The target is a DUF1697 domain-containing protein, possibly just one domain of it. Its binding site is a mostly helical surface, with nonpolar side chains among charged ones, and the starting design is a 65-residue minibinder.

Target sequence: MRTYVALLRAVNVGGYGKLAMADFREVMKKLGYRNGETYIQSGNAVFDADGSKATVAGELEAALERHTGAPVGVILRTREELGRVIAGNPFAAEAAADGSKVHVAFLAGQALPTAKPALEAIVQKYPARRDRYHLAGDAIYFHFPDGAGETKFTGKALEKAIGAMGTGRNWNTVLKLFAMTERSGEPVKQ

Starting binder: GYNENAPIYKGPKGRIRKKIFLLETLIRVYRMFARQSGDEAFVRHAESVVEILKKRIAELERLLQ

Folding the sequences together gives this model.
Amino acid sequence: MRTYVALLRAVNVGGYGKLAMADFREVMKKLGYRNGETYIQSGNAVFDADGSKATVAGELEAALERHTGAPVGVILRTREELGRVIAGNPFAAEAAADGSKVHVAFLAGQALPTAKPALEAIVQKYPARRDRYHLAGDAIYFHFPDGAGETKFTGKALEKAIGAMGTGRNWNTVLKLFAMTERSGEPVKQ
Amino acid sequence: GYNENAPIYKGPKGRIRKKIFLLETLIRVYRMFARQSGDEAFVRHAESVVEILKKRIAELERLLQ
């Protein structure tokens, strides 16, 4: 039995792939996952399951596709993996100042060697934005001094260079998801 | 359980309480890895970070008084 964090890609965008969070919770229950909780409409969940990461991701993807009628990408992290992402943030000072300016792209697998040159090329093409990145295997940290709106770290060429599906969350969401993995945790301090 | 939509997290003092909650979460992360680490340098680093975060929390708590 392990606690997983699920990060859904492309949920509640456009006319297809709509997913009510109550339905997401019901899907997890039907799969036999325990203690499923969702967080905000971008498709975040914390739950307990017995299977391997690969098995759980595949089960959840298949069930969500059956429900929504369209493919739904699922990226999983364990509590420990998410904690490593948090402790490894090279933009910790910037995140402390404004967590909305720091994002993490979680990847379904390790980035290809072509990812770093592609990321660097974007930085060099748009120097006025002062956006920064740090590639850490299966995660990419970003600092967006002007906010994440209309990020330049997008497009088919970059996705191909990375070679793995990814989805991004701002720093405050990442910390809240970790806190949700602490299910028997202390009451909120008042 | 954590509920960011609870009334205590609304308004100016609610923003301060959210910051405290996130800093407390970060402390727990560093403590988790310090307990597991055989790297003495990382353990010292984590302890230093935790102390800085505790001081920041104390400052924020005074704003709630």

At the start, the binder's first helix lies against target residues including I86, A87, L175, F178 and E182, while binder E4 reaches from a loop to target Y39 and K176. All structures and effects here come from computation, not from experiment.

What does I8->R + R28->F do to the starting design? Binder I8, in a loop, grazes target Q190, and R28, in the first helix, forms a salt bridge with target E182.

Result: The modelled interface deteriorates sharply, and the starting design remains the current lead. R8 finds no steady partner, F28 meets target F178, V188 and K189, and the binder shifts. Losing the charge pair may remove an anchor, though neither substitution is tested alone.

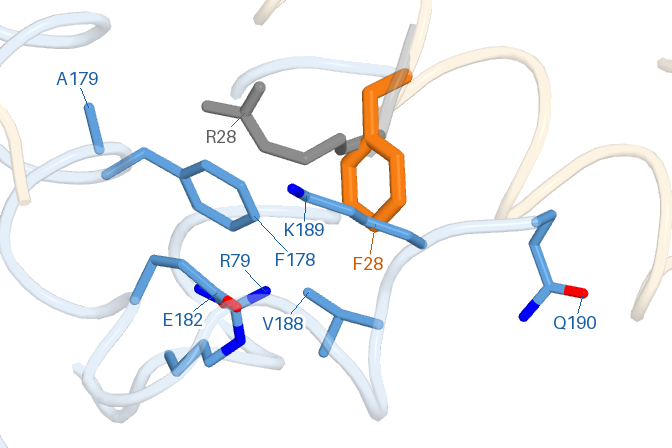
R28->F near target F178, E182, V188 and K189, with the old side chain gray, the new one orange and target residues blue. The close-ups each come from a single predicted structure, whose polar contacts are dashed; the description keeps to bonds found in a majority of the models.

How does I8->T + L26->V fare? I8 brushes target Q190, and L26, in the first helix, rests on target L175.

Result: This step is computed to be favorable and becomes the current lead. V26 still meets L175, T8 has no steady contact, and binder T25 loses target A179. These contacts do not explain the gain.

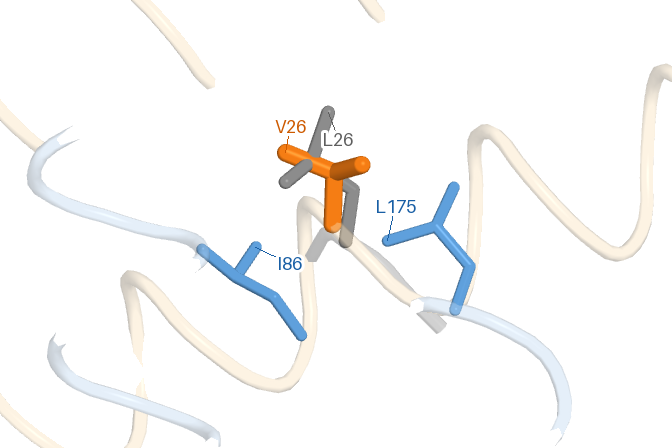
L26->V beside target I86 and L175.

What follows from Y2->F + K18->F? Binder Y2, in the N-terminal loop, leans on target K176, while K18, in the first helix, has no steady partner.

Result: The pair is predicted to be helpful and is carried forward. F2 stays on K176, F18 makes no lasting contact, and binder M32 leaves target F178. Removing a positive charge may ease repulsion from K176, but the credit cannot be assigned.

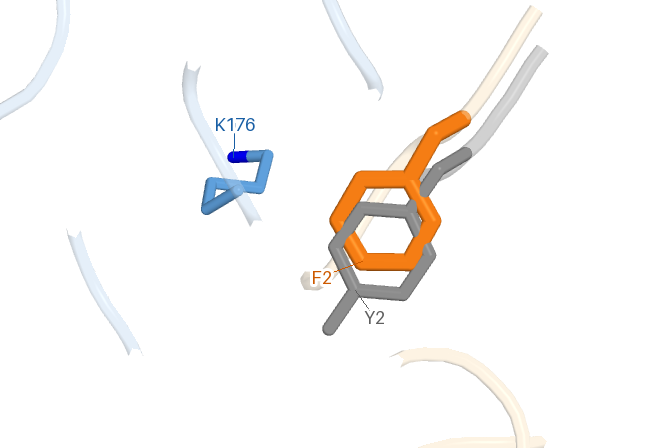
Y2->F beside target K176.

What about F2->Y + F33->M? F2 touches target K176, and F33, in the first helix, covers target E80, G83, R84 and A87.

Result: The step is computed to be unfavorable and is dropped. Y2 keeps K176, M33 reaches only R84 and A87, and binder V26 loses target I86. Reduced coverage of this target helix may outweigh the contacts that binder R28 and M32 gain.

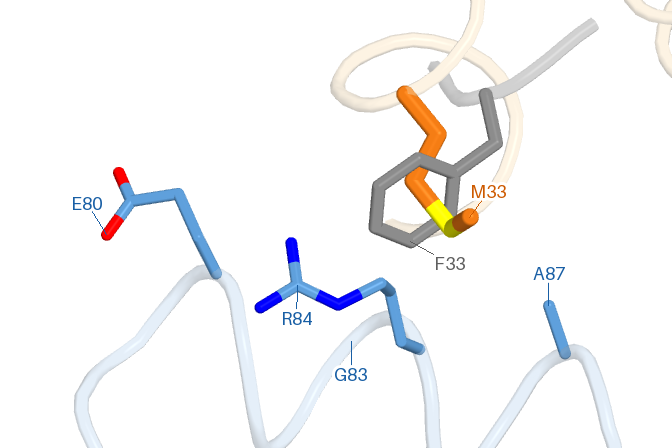
F33->M near target E80, G83, R84 and A87.

How does the interface respond to L22->R + F42->Y? L22, in the first helix, sits against target N172 and L175, and F42, in the second, skims target A87.

Result: It deteriorates greatly in the model, so the current lead stands. R22 retains only L175, Y42 has no steady contact, and binder E4 and L23 slip off target Y39 and A96, respectively. A charged arginine probably suits leucine's partly nonpolar seat poorly, especially near target K176, although Y42 may contribute.

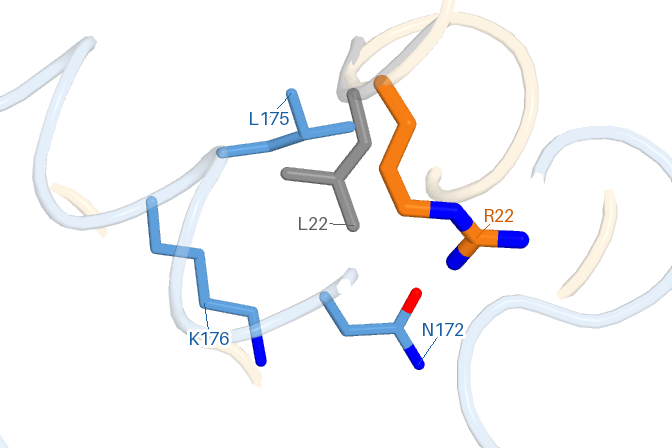
L22->R among target N172, L175 and K176.

What happens with V26->Y alone? In the current lead, V26 touches target I86 and L175.

Result: The modelled interface improves, and Y26 joins the current lead. It keeps both partners, extends to target A92 and W171, and hydrogen bonds to target N89. Binder M32 regains target F178, while E4 loses its hydrogen bond to target Y39. The ring plausibly fills nonpolar space while its hydroxyl finds a polar partner.

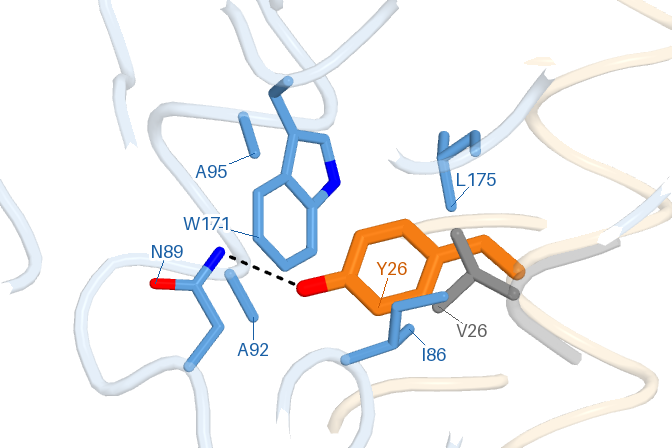
V26->Y among target I86, N89, A92, W171 and L175.

Where does F2->Y + T25->Y take the design? F2 lies against target K176, and T25, in the first helix, against target A179.

Result: The pair is predicted to be very harmful and is discarded. Y2 loses K176, whereas Y25 spreads over target F178, A179, E182 and V188 and hydrogen bonds to E182. Added contacts evidently do not ensure improvement, and the cause is unclear.

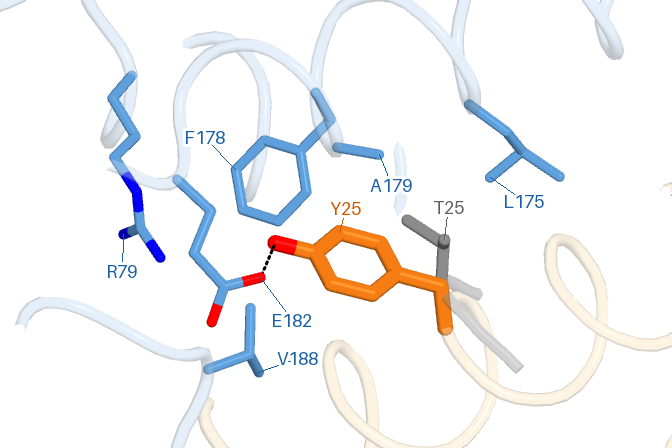
T25->Y near target F178, A179, E182 and V188.

What is the effect of F2->E + V29->Y? F2 contacts target K176, and V29, in the first helix, nestles among target G83, I86 and F178.

Result: This is computed to be highly unfavorable, leaving the current lead in place. The binder cannot be positioned reliably, so its new contacts are unknown. Tyrosine may be too bulky for valine's niche, but E2 could also be responsible.

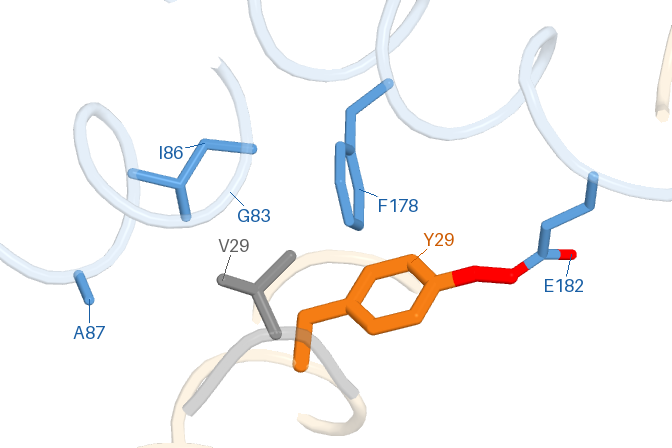
V29->Y near target G83, I86 and F178.

What comes of Y30->E + H45->F? Y30, in the first helix, touches target A87 and hydrogen bonds to its backbone; H45, in the second, has no steady partner.

Result: The step is predicted to be harmless, but is not adopted. E30 touches A87 without the hydrogen bond, F45 grazes target A87 and N89, and binder Y26 loses target A92. The bond may matter little, or F45 may compensate.

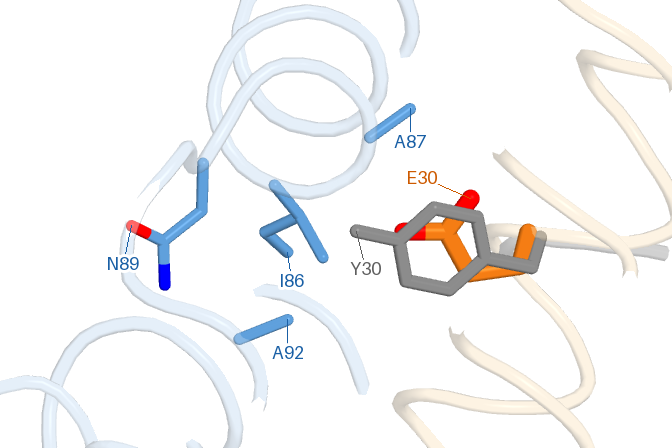
Y30->E near target I86, A87, N89 and A92.

And N3->D + Y30->E? Loop residue N3 has no steady contact, and Y30 again starts out bonded to target A87.

Result: The modelled interface is about as good as before, and the current lead stays. E30 keeps touching A87, while binder Y26 and L53 lose target A92 and A96, respectively. A similar outcome with a different companion substitution suggests that Y30's hydrogen bond is dispensable.

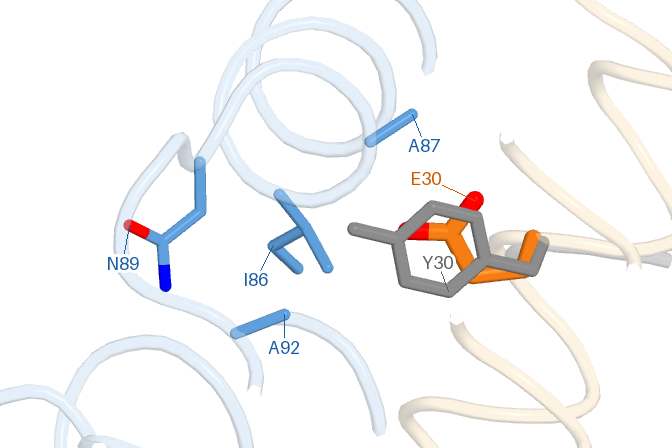
Y30->E with target A87 and neighboring I86, N89 and A92.

What does G1->Q + N3->D do at the binder's N-terminus? G1 lightly brushes target R183 and S184, and N3 is unengaged.

Result: The pair is computed to be neutral and is not kept. Neither new side chain holds on to the target. Binder E4 trades its salt bridge with target K176 for a hydrogen bond to Y39, possibly an even exchange.

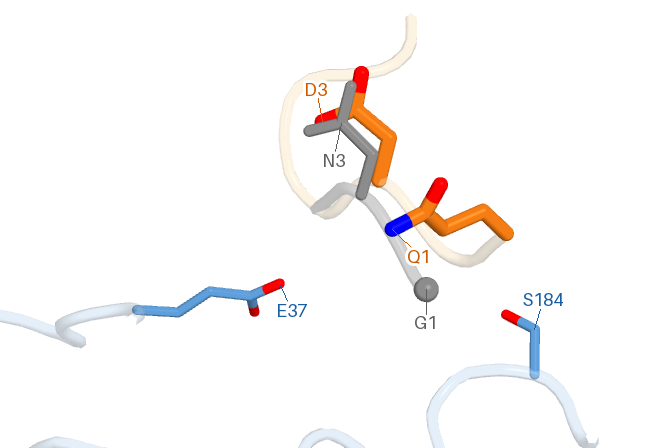
G1->Q + N3->D with target E37 and S184.

How does F2->Y + F33->M fare now that the binder carries Y26? F2 rests on target K176, and F33 on target G83 and R84.

Result: This time the pair is predicted to be harmless, though the current lead is retained. Y2 touches K176 and adds a backbone hydrogen bond to it, and M33 meets R84 and A87. Perhaps Y26 steadies the interface enough to absorb substitutions that are costly alongside V26.

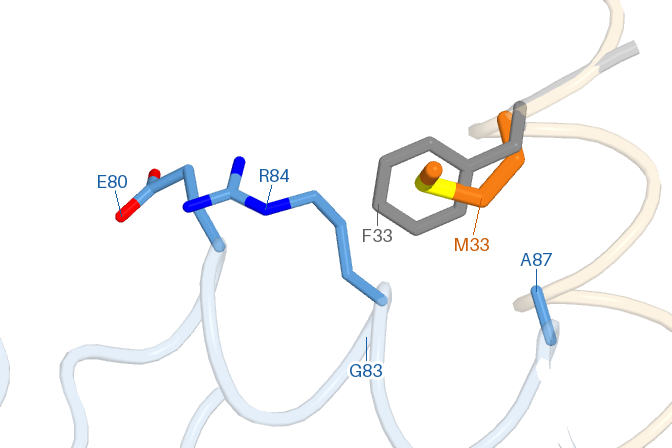
F33->M beside target E80, G83, R84 and A87.

What happens with F2->W + L22->F? F2 touches target K176, and L22 fits against target N172, L175 and K176.

Result: The modelled interface deteriorates severely, and both are dropped. F22 keeps leucine's partners, but W2 lands on another patch, target M28, K29, N35 and G36. Binder E4 loses target Y39 and K176, and I52 loses target A93. Displacement of the loop is a plausible cause, though extra bulk at position 22 may also matter.

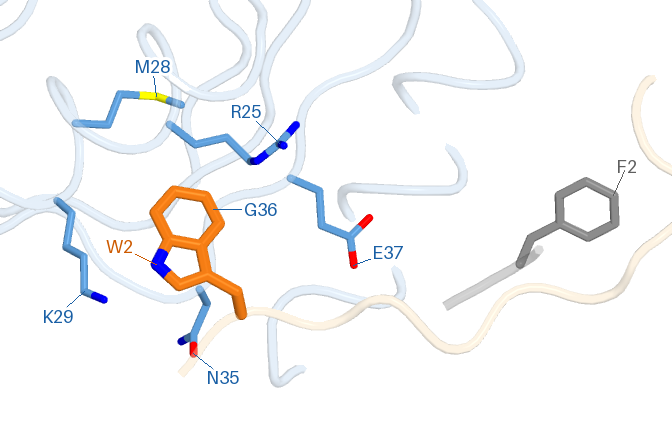
F2->W near target M28, K29, N35 and G36, with the old binder laid onto the new pose.

What does N3->D do by itself? N3 has no lasting contact with the target.

Result: It is computed to be neutral and is not carried forward. D3 is equally unengaged, probably explaining the indifference, although binder E4 regains its hydrogen bond to target Y39.

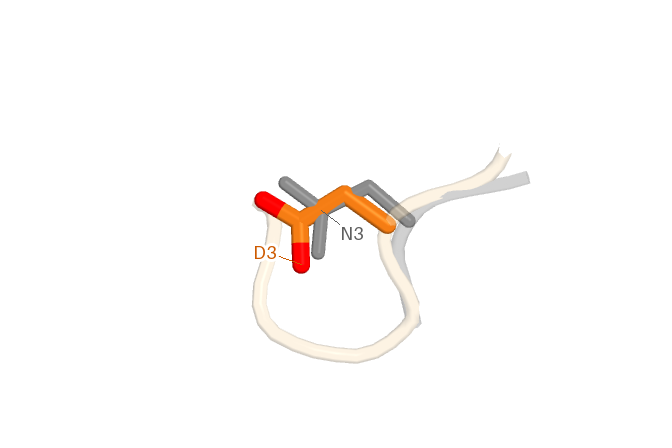
N3->D, with no target residue close enough to be drawn.

How about F18->Q + F33->M? In the current lead, F18 leans on target K176, and F33 on target G83 and R84.

Result: The prediction hardly moves, and the current lead holds. Q18 skims target Y39, M33 meets R84 and A87, and binder F2 and E4 both release K176. Binder T25 gains target F178, but the contacts do not clearly explain why the losses cost so little.

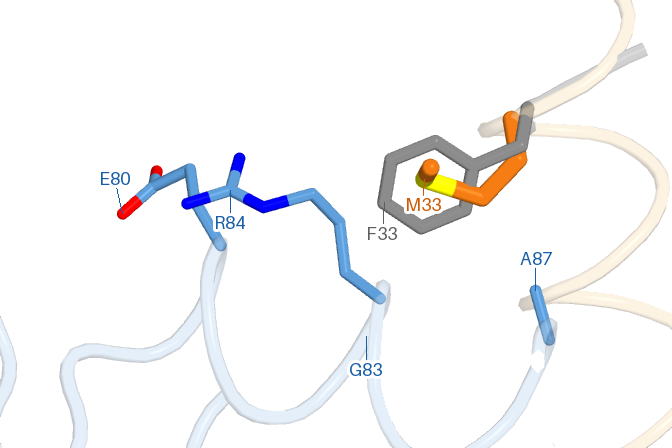
F33->M alongside target E80, G83, R84 and A87.

What follows from Y26->T + V49->M? Y26 touches target I86, A92, W171 and L175 and hydrogen bonds to N89; V49, in the second helix, touches target A92.

Result: The step is predicted to be harmless, but is not adopted. T26 only grazes I86 and L175, M49 stays on A92, and binder E4, Y30 and I52 also lose interactions. Methionine might offset the missing ring, though the contacts do not show it.

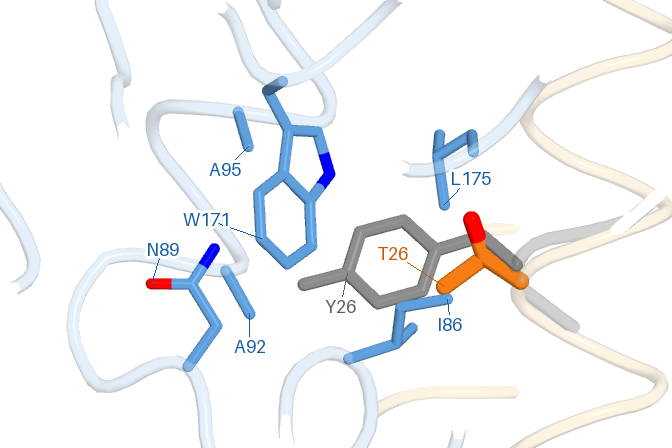
Y26->T among target I86, N89, A92, W171 and L175.

The best design overall carries Y2->F + I8->T + K18->F + L26->Y. Its interface is modelled with confidence and is computed to be far more favorable than that of the start.

Final binder: GFNENAPTYKGPKGRIRFKIFLLETYIRVYRMFARQSGDEAFVRHAESVVEILKKRIAELERLLQ

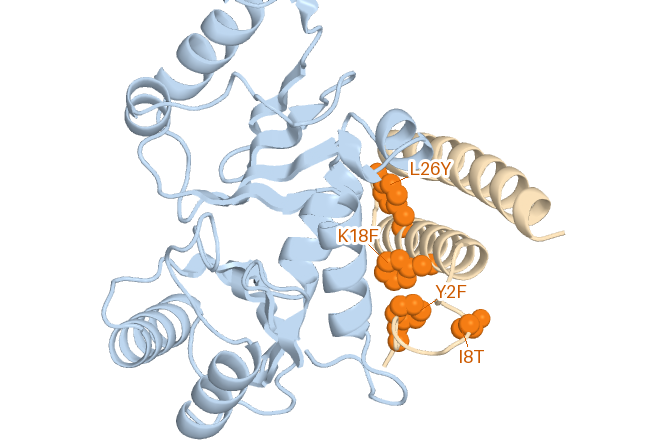
The whole final complex, with the target pale blue, the binder pale orange and side chains that differ from the start as orange spheres.

Against this target, the predictions favor a largely nonpolar face on the binder's first helix: F21 and T25 on target A179, L22 on L175, V29 among G83, I86 and F178, and F33 over G83 and R84. Tyrosine at binder position 26 has the only isolated benefit, although threonine with M49 does about as well. At the edges, binder R28 pairs with target E182, and binder F2, E4 and F18 surround target K176. From the second helix, V49, I52 and L53 cover target A92, A93 and A96, while R56 hydrogen bonds to the target backbone.

Binder positions 1, 3, 30 and 45 appear tolerant of the substitutions tried. The predictions discourage charge or extra bulk at 22, aromatic rings at 25, 28 and 29, and tryptophan or glutamate at 2, though each of these warnings rests on paired substitutions.